# Mutating a nanobody against a Rap1a domain protein

The target is a Rap1a immunity protein domain-containing protein from Hyphomicrobiales. The site is a mostly helical surface with a short loop, which the nanobody meets with its CDR2 and CDR3 loops.

Target sequence: MLQVKTLALASLIALSATQGYAQSQPEPSPQMAEFFAFDREAQEAFIGNGINMIGVVASQTASDIARCMNSWYSADSESQREKHAEIIDAMRRLPQYQPAAIVLAVVEKHCGKFERDE

Starting nanobody: QVQLQESGGGLVQAGGSLRLSCTASGRTSGINAMGWFRQAPGKDREFVAAINLFGTFTDNAGSVKGRFTISRDNAKNTVYLQMNSLKPEDTAVYYCAASHWFFSTSPEQYDYWGQGTQVTVSS

Computed backbone of the complex, before any changes:
């Protein structure tokens, strides 16, 4: 069973988008540091694969999210590149998190949150 | 490299039924969504139906909803299109397509295409 603290992460993403920290940026997680070392093509492939995996899960467990993801992400290649840029920008603002967690948070921001057991 | 082979097309009278099949071969491990598209003479290629990897999530074009059903048998790497209550306007070349994405109704997101199979519905 996957347990994710996405509420706290989603709140931090929203706050980072509007506030900007005047002080030092948090140190990147080891996984995020590795992500930033890849070239853009590899970064976009990582994000696309992550979105695709979320879609695999959503198509089985949360059909409304899957339908939204199809409209939001899969429409065409240009739209996909714009979504990758949005996610990379979020990673830069929140480098202390794992890259996959940011991908999920952005998908949930646009398409709704997966149910949690609370 | 993935090859898609359609079968089941042909000539049928209006009101009749056909079942199309599409079998994937080659390096199929990365394929998730599969779908059917069609193109009538003088018209753009249009979405018909799509199905996710596990067969649990599907969508159909409005023009075929209630008449066409997409399904798949993953043990055979095969997707099916059951076409019922066929109309002359269903006459087209039907193309099978496969995608690495979890699901799509957009032809741009499909990576592999079959050669097509003709379906002709006579009045």
């Amino acid at each position: 069973m996957l347990q994710v603290k996405t509420l706290a992460l989603a709140s931090l993403i929203a706050l980072s988008a509007t506030q900007g920290y005047a002080q030092s940026q948090p140190e990147p997680s080891p996984q995020m540091a590795e992500f930033f070392a890849f070239d853009r093509e590899a970064q976009e492939a990582f994000i696309g694969n992550g979105i695709n995996m979320i879609g695999v899960v959503a198509s089985q467990t949360a059909s409304d999210i899957a339908r939204c993801m199809n409209s939001w992400y899969s429409a065409d290649s240009e739209s996909q590149r714009e979504k990758h840029a949005e996610i990379i920008d979020a990673m830069r603002r929140l480098p202390q998190y794992q890259p996959a967690a940011i991908v999920l948070a952005v998908v949930e921001k646009h398409c709704g949150k997966f149910e949690r057991d609370e | 490299q993935v090859q898609l082979q359609e079968s089941g097309g042909g000539l049928v009278q209006a009101g009749g039924s056909l079942r199309l099949s599409c079998t994937a071969s080659g390096r199929t491990s990365g394929i998730n969504a599969m779908g059917w598209f069609r193109q009538a003479p003088g018209k753009d290629r249009e979405f018909v139906a799509a199905i996710n990897l596990f067969g649990t999530f599907t969508d159909n074009a409005g023009s075929v909803k209630g008449r066409f059903t997409i399904s798949r048998d993953n043990a055979k790497n095969t997707v099916y299109l059951q076409m019922n209550s066929l109309k002359p306007e269903d006459t087209a070349v039907y193309y099978c397509a496969a995608s690495h994405w979890f699901f799509s109704t957009s032809p741009e997101q499909y990576d592999y295409w079959g050669q097509g199979t003709q379906v002709t519905v006579s009045s």

All structures and binding outcomes here are computed predictions, not measurements. Residues are numbered sequentially along each chain, not by an antibody scheme. Each mutant is built from and compared with the best design so far, called the reference.

## T56->V/W101->F

What does T56->V/W101->F do to the starting design? Predicted binding is greatly reduced. Binder W101 rests against target G48, N52 and Y73, while binder T56 only grazes target S59 and Q60. The mutant has a smaller ring and lacks a hydroxyl, but it has no reliable pose, and neither mutation can be blamed alone.

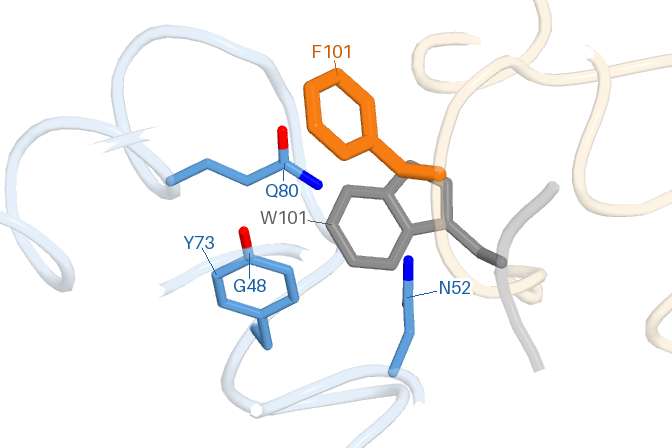
W101->F near target G48, N52, Y73 and Q80, with the old side chain gray, the new one orange and target residues blue. In every panel, a dashed line is a polar contact in that particular model; some don't hold up in repeat predictions, and the text doesn't count them.

## F103->I

How does F103->I fare in CDR3? It scores far below the reference. F103 only brushes target N70 and S74, so its contacts hardly explain why the mutant cannot be placed confidently. Its flat ring may support the loop's shape in a way that a branched side chain cannot.

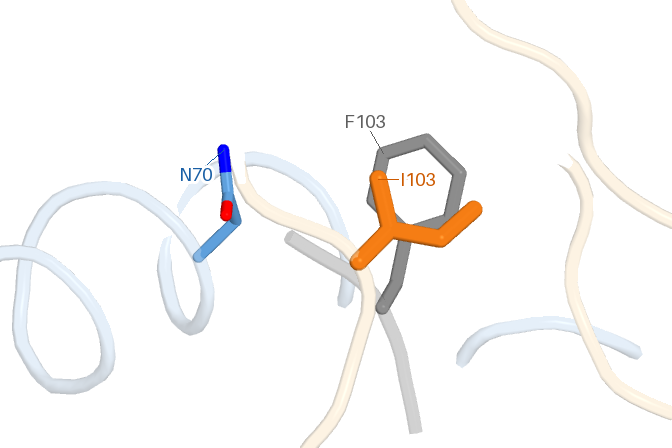
F103->I beside target N70, with the mutant overlaid on the reference pose.

## F57->L/S104->Q/E108->R/Q109->Y

What comes of F57->L/S104->Q/E108->R/Q109->Y? Predicted binding is reduced. Binder F57 lies across target S59, S63, A66 and R67, while binder S104 makes only slight contact. Binder E108 hydrogen-bonds to the target's S77 backbone, and binder Q109 to the target's S74 backbone and Q80. Losing a ring, reversing a charge or replacing an amide could each matter, but the new pose is too uncertain to tell.

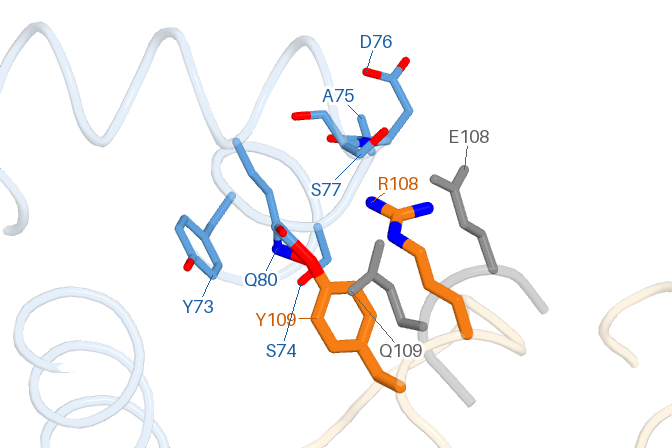
Q109->Y/E108->R beside target Y73 through S77 and Q80.

## Q109->T

What about Q109->T alone? The predicted effect is strongly negative, and no dependable pose emerges. Threonine is still polar, but is probably too short to reproduce glutamine's hydrogen bonds to target S74 and Q80.

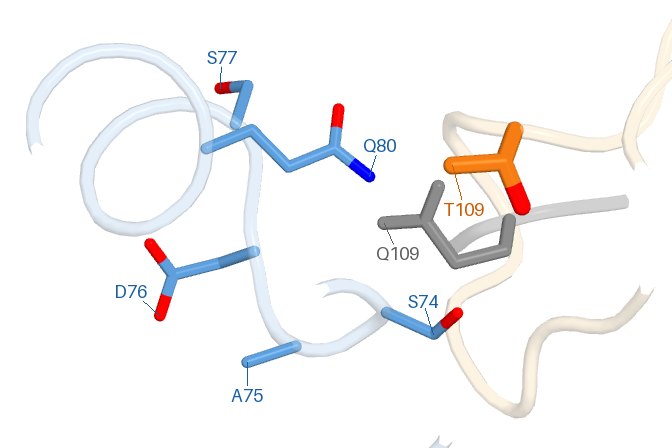
Q109->T near target S74 through S77 and Q80.

## L53->Q/T56->D

How does CDR2 respond to L53->Q/T56->D? Predicted binding is improved, and this mutant becomes the reference. Where threonine made glancing contact, binder D56 hydrogen-bonds to target Q60, whose amide suits a carboxylate partner. The binder's T58 backbone gains a bond to target R67, although binder Q109 loses its bond to target S74.

Binder position 53 has no consistent target contact before or after. The new bonds are a plausible explanation, but the paired mutations share the credit.

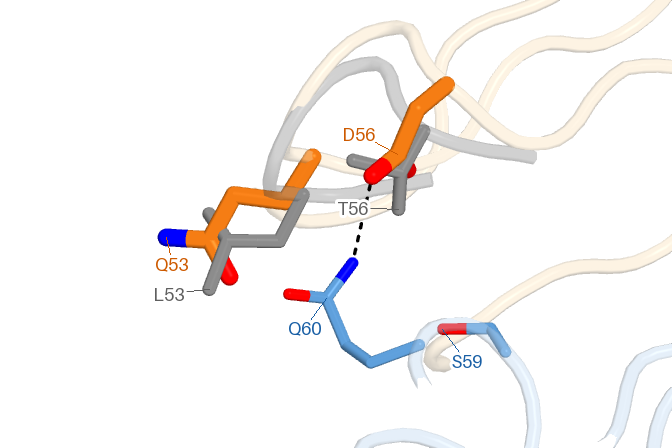
T56->D/L53->Q with target S59 and Q60.

## F102->L/F103->L/S104->F/T105->S

What happens with F102->L/F103->L/S104->F/T105->S? The mutant scores far below the reference. Beforehand, binder F102 sits against target G55 and V56 and bonds through its backbone to target N52. Target N70 packs with binder F103 and hydrogen-bonds to binder T105. The mutant has no trustworthy pose, perhaps because removing rings and adding bulk at the lightly engaged position 104 reshapes CDR3.

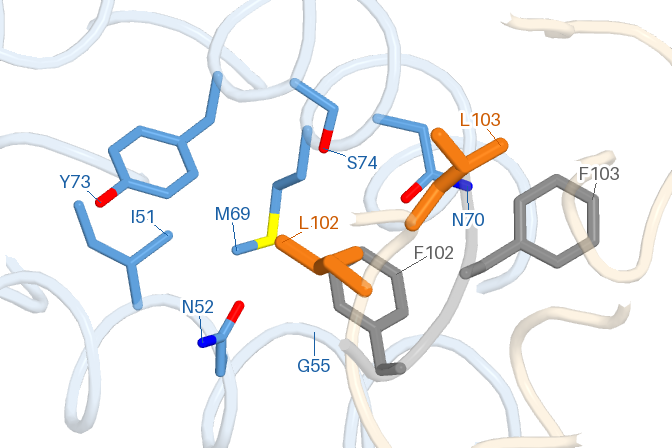
F102->L/F103->L among target I51, N52, G55, M69, N70, Y73 and S74.

## S29->F

What does S29->F do in CDR1? The predicted effect is positive, and the mutation is carried forward. Neither serine nor phenylalanine keeps contact with the target here. Elsewhere, binder W101 trades packing against target G48 for target I51, a larger hydrophobic partner. The benefit may be indirect, since contacts at position 29 do not explain it.

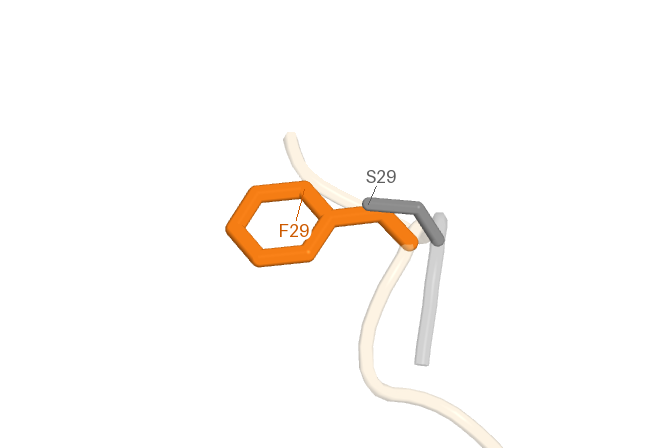
S29->F, with no target residue close enough to draw.

## T58->L/D59->G

Where does T58->L/D59->G land? It scores far below the reference and cannot be placed reliably. Target R67 had bonded to the backbone of binder T58 and lightly touched binder D59. Leucine could make the same backbone bond, so altered local shape or glycine's flexibility may be responsible.

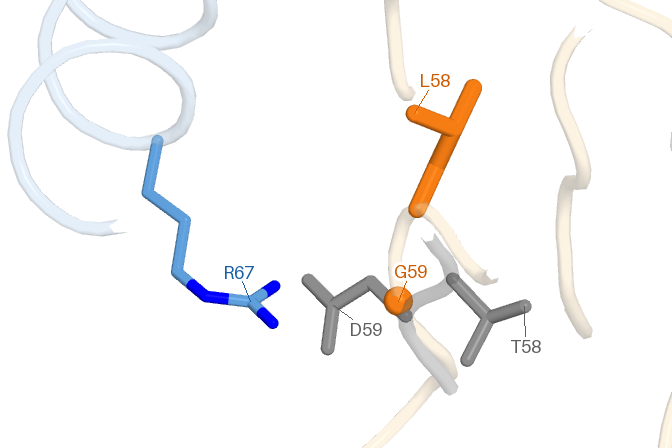
T58->L/D59->G near target R67, with the mutant overlaid on the reference pose.

## F103->L/S104->T

What is the effect of F103->L/S104->T? Predicted binding is sharply reduced, leaving the pose uncertain. In the reference, binder F103 leans on target N70, and binder S104 skims target N70 and S74. Together with F103->I, this suggests that position 103 needs more than hydrophobicity, although S104->T may contribute.

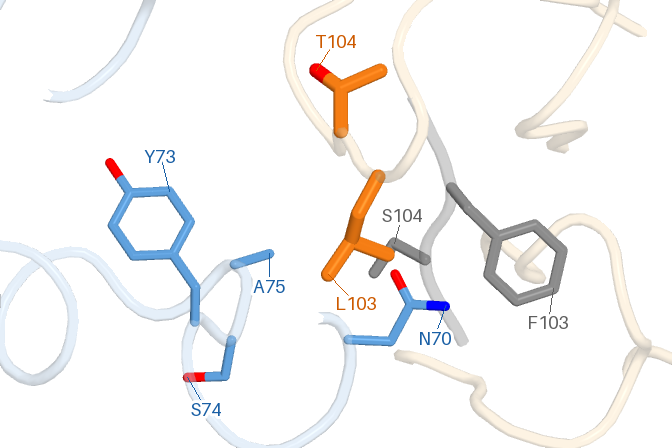
F103->L/S104->T beside target N70, Y73, S74 and A75.

## D56->L/T58->S/T105->I/E108->D

How does D56->L/T58->S/T105->I/E108->D compare? The predicted effect is strongly negative, with no convincing pose. Leucine and isoleucine side chains cannot hydrogen-bond as binder D56 and T105 did with target Q60 and N70. The milder swaps affect binder T58, by target R67, and binder E108, against target D76. Their separate costs are unknown.

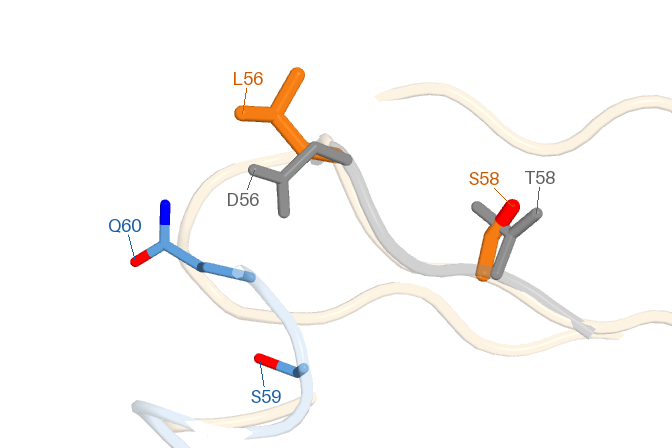
D56->L/T58->S near target S59 and Q60, with the mutant overlaid on the reference pose.

## F54->N/D56->T/H100->R/W101->F

What follows from F54->N/D56->T/H100->R/W101->F? The mutant scores above the reference and replaces it. Binder N54 still packs against target Q60, and binder R100 keeps the backbone bond to target N52, which needs no particular side chain. Binder F101 retains target I51, N52 and Y73 but loses S74. Binder N52 and F102 gain packing against target S59.

Restoring binder T56 gives up the bond to target Q60, and binder T58 loses its bond to target R67, so neither bond appears essential. W101->F also featured in the unfavorable first mutant, a reminder that a group's outcome need not hold for each member.

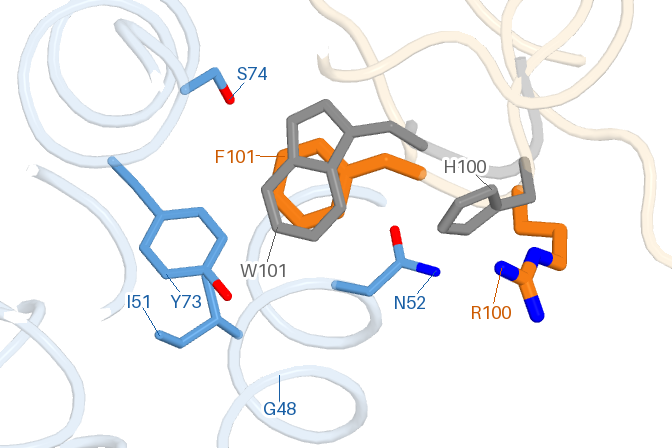
W101->F/H100->R with target G48, I51, N52, Y73 and S74.

## F101->L

What does F101->L change? Predicted binding is greatly reduced. The nanobody adopts a different pose, in which L101 merely grazes target S59 instead of lying against I51, N52 and Y73. Both tryptophan and phenylalanine can occupy that patch, suggesting that it prefers a broad aromatic face.

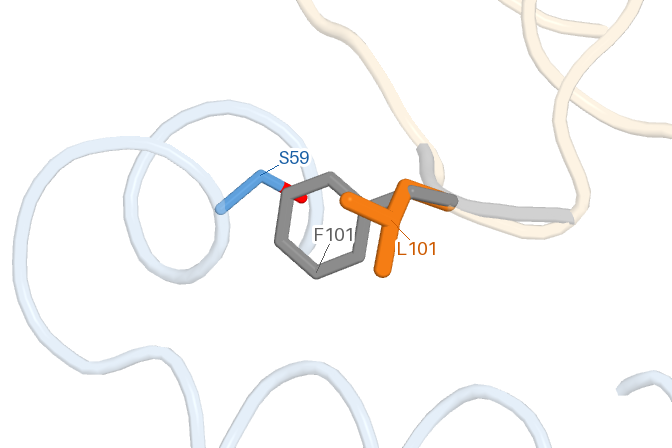
F101->L near target S59, with the reference binder overlaid on the mutant's pose.

## F102->V

And F102->V, next door? It scores far below the reference, without a reliable pose. F102 spans target G55, V56, S59, A66 and M69. Glycine leaves room on a helix surface for a large ring, and valine is probably too short to fill it.

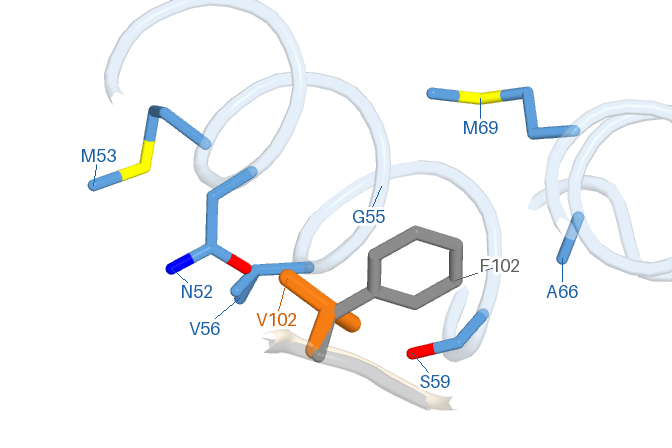
F102->V among target N52, M53, G55, V56, S59, A66 and M69, with the mutant overlaid on the reference pose.

## Q53->W/N54->F/T56->D/Q109->G

How does Q53->W/N54->F/T56->D/Q109->G turn out? The predicted effect is strongly negative, and the pose is unresolved. Binder F54 and D56 both contacted target Q60 in earlier references, so suspicion falls on the other mutations. Tryptophan adds bulk at a position without lasting target contact, and glycine removes the side chain that reached target Q80. Neither is tested alone.

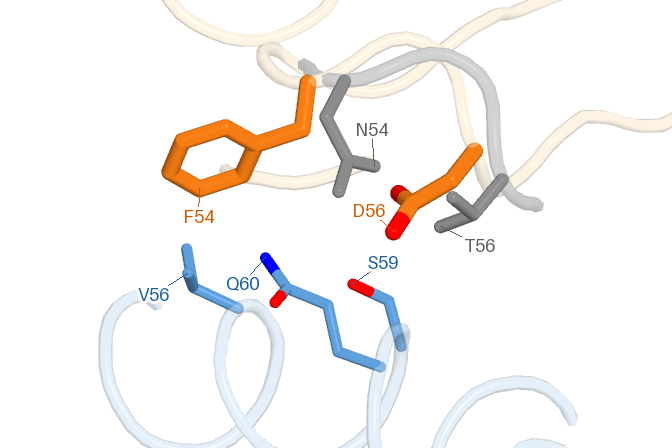
N54->F/T56->D beside target V56, S59 and Q60.

## F101->M/T105->N/S106->L/E108->A

What results from F101->M/T105->N/S106->L/E108->A? Predicted binding is reduced, so the reference stays. Binder M101 keeps only target Y73, and binder F102 loses target S59. Binder N105 still bonds to target N70, but no longer through its backbone. Binder L106 packs against target A75 and D76 without serine's bond to A75, and binder A108 loses glutamate's hold on target D76 and S77. Thinner packing and lost polar contacts may both contribute.

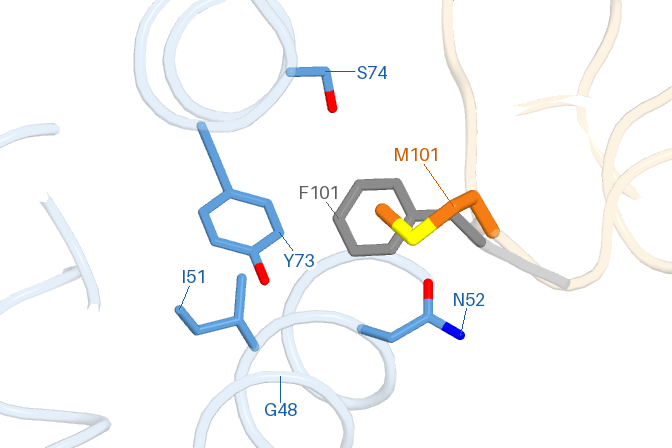
F101->M near target G48, I51, N52, Y73 and S74.

## S29->F/L53->Q/F54->N/H100->R/W101->F

These are the net mutations in the best design, with position 56 back at threonine. It scores far above the start, and its predicted interface is moderately confident.

Final nanobody: QVQLQESGGGLVQAGGSLRLSCTASGRTFGINAMGWFRQAPGKDREFVAAINQNGTFTDNAGSVKGRFTISRDNAKNTVYLQMNSLKPEDTAVYYCAASRFFFSTSPEQYDYWGQGTQVTVSS

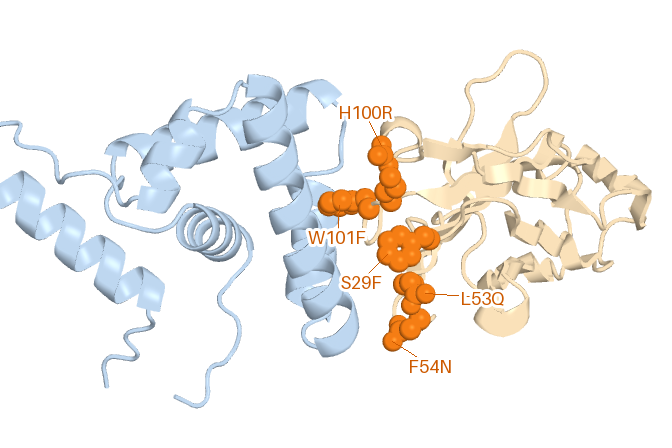
The whole final complex, with the target pale blue, the binder pale orange and side chains that differ from the start as orange spheres.

## What this target wants from a binder

The predictions favor an aromatic center in CDR3: a ring at binder 101 against target I51, N52 and Y73, binder F102 over target G55 and its neighbors, and binder F103 against target N70.

Around it, they favor hydrogen-bonding side chains, with binder T105, S106, E108 and Q109 reaching target N70, A75, S77 and Q80 respectively. Of these, only Q109 is tested alone. In CDR2, the models retain binder N52 bonded to target S59 and the ring of binder F57 across target S59, S63, A66 and R67. Binder positions 54, 56 and 100 appear more adaptable, and F29 is favored despite lying outside the interface.

The clearest changes to avoid, by these predictions, are replacing the rings at binder 101 to 103 with aliphatic side chains and shortening binder Q109.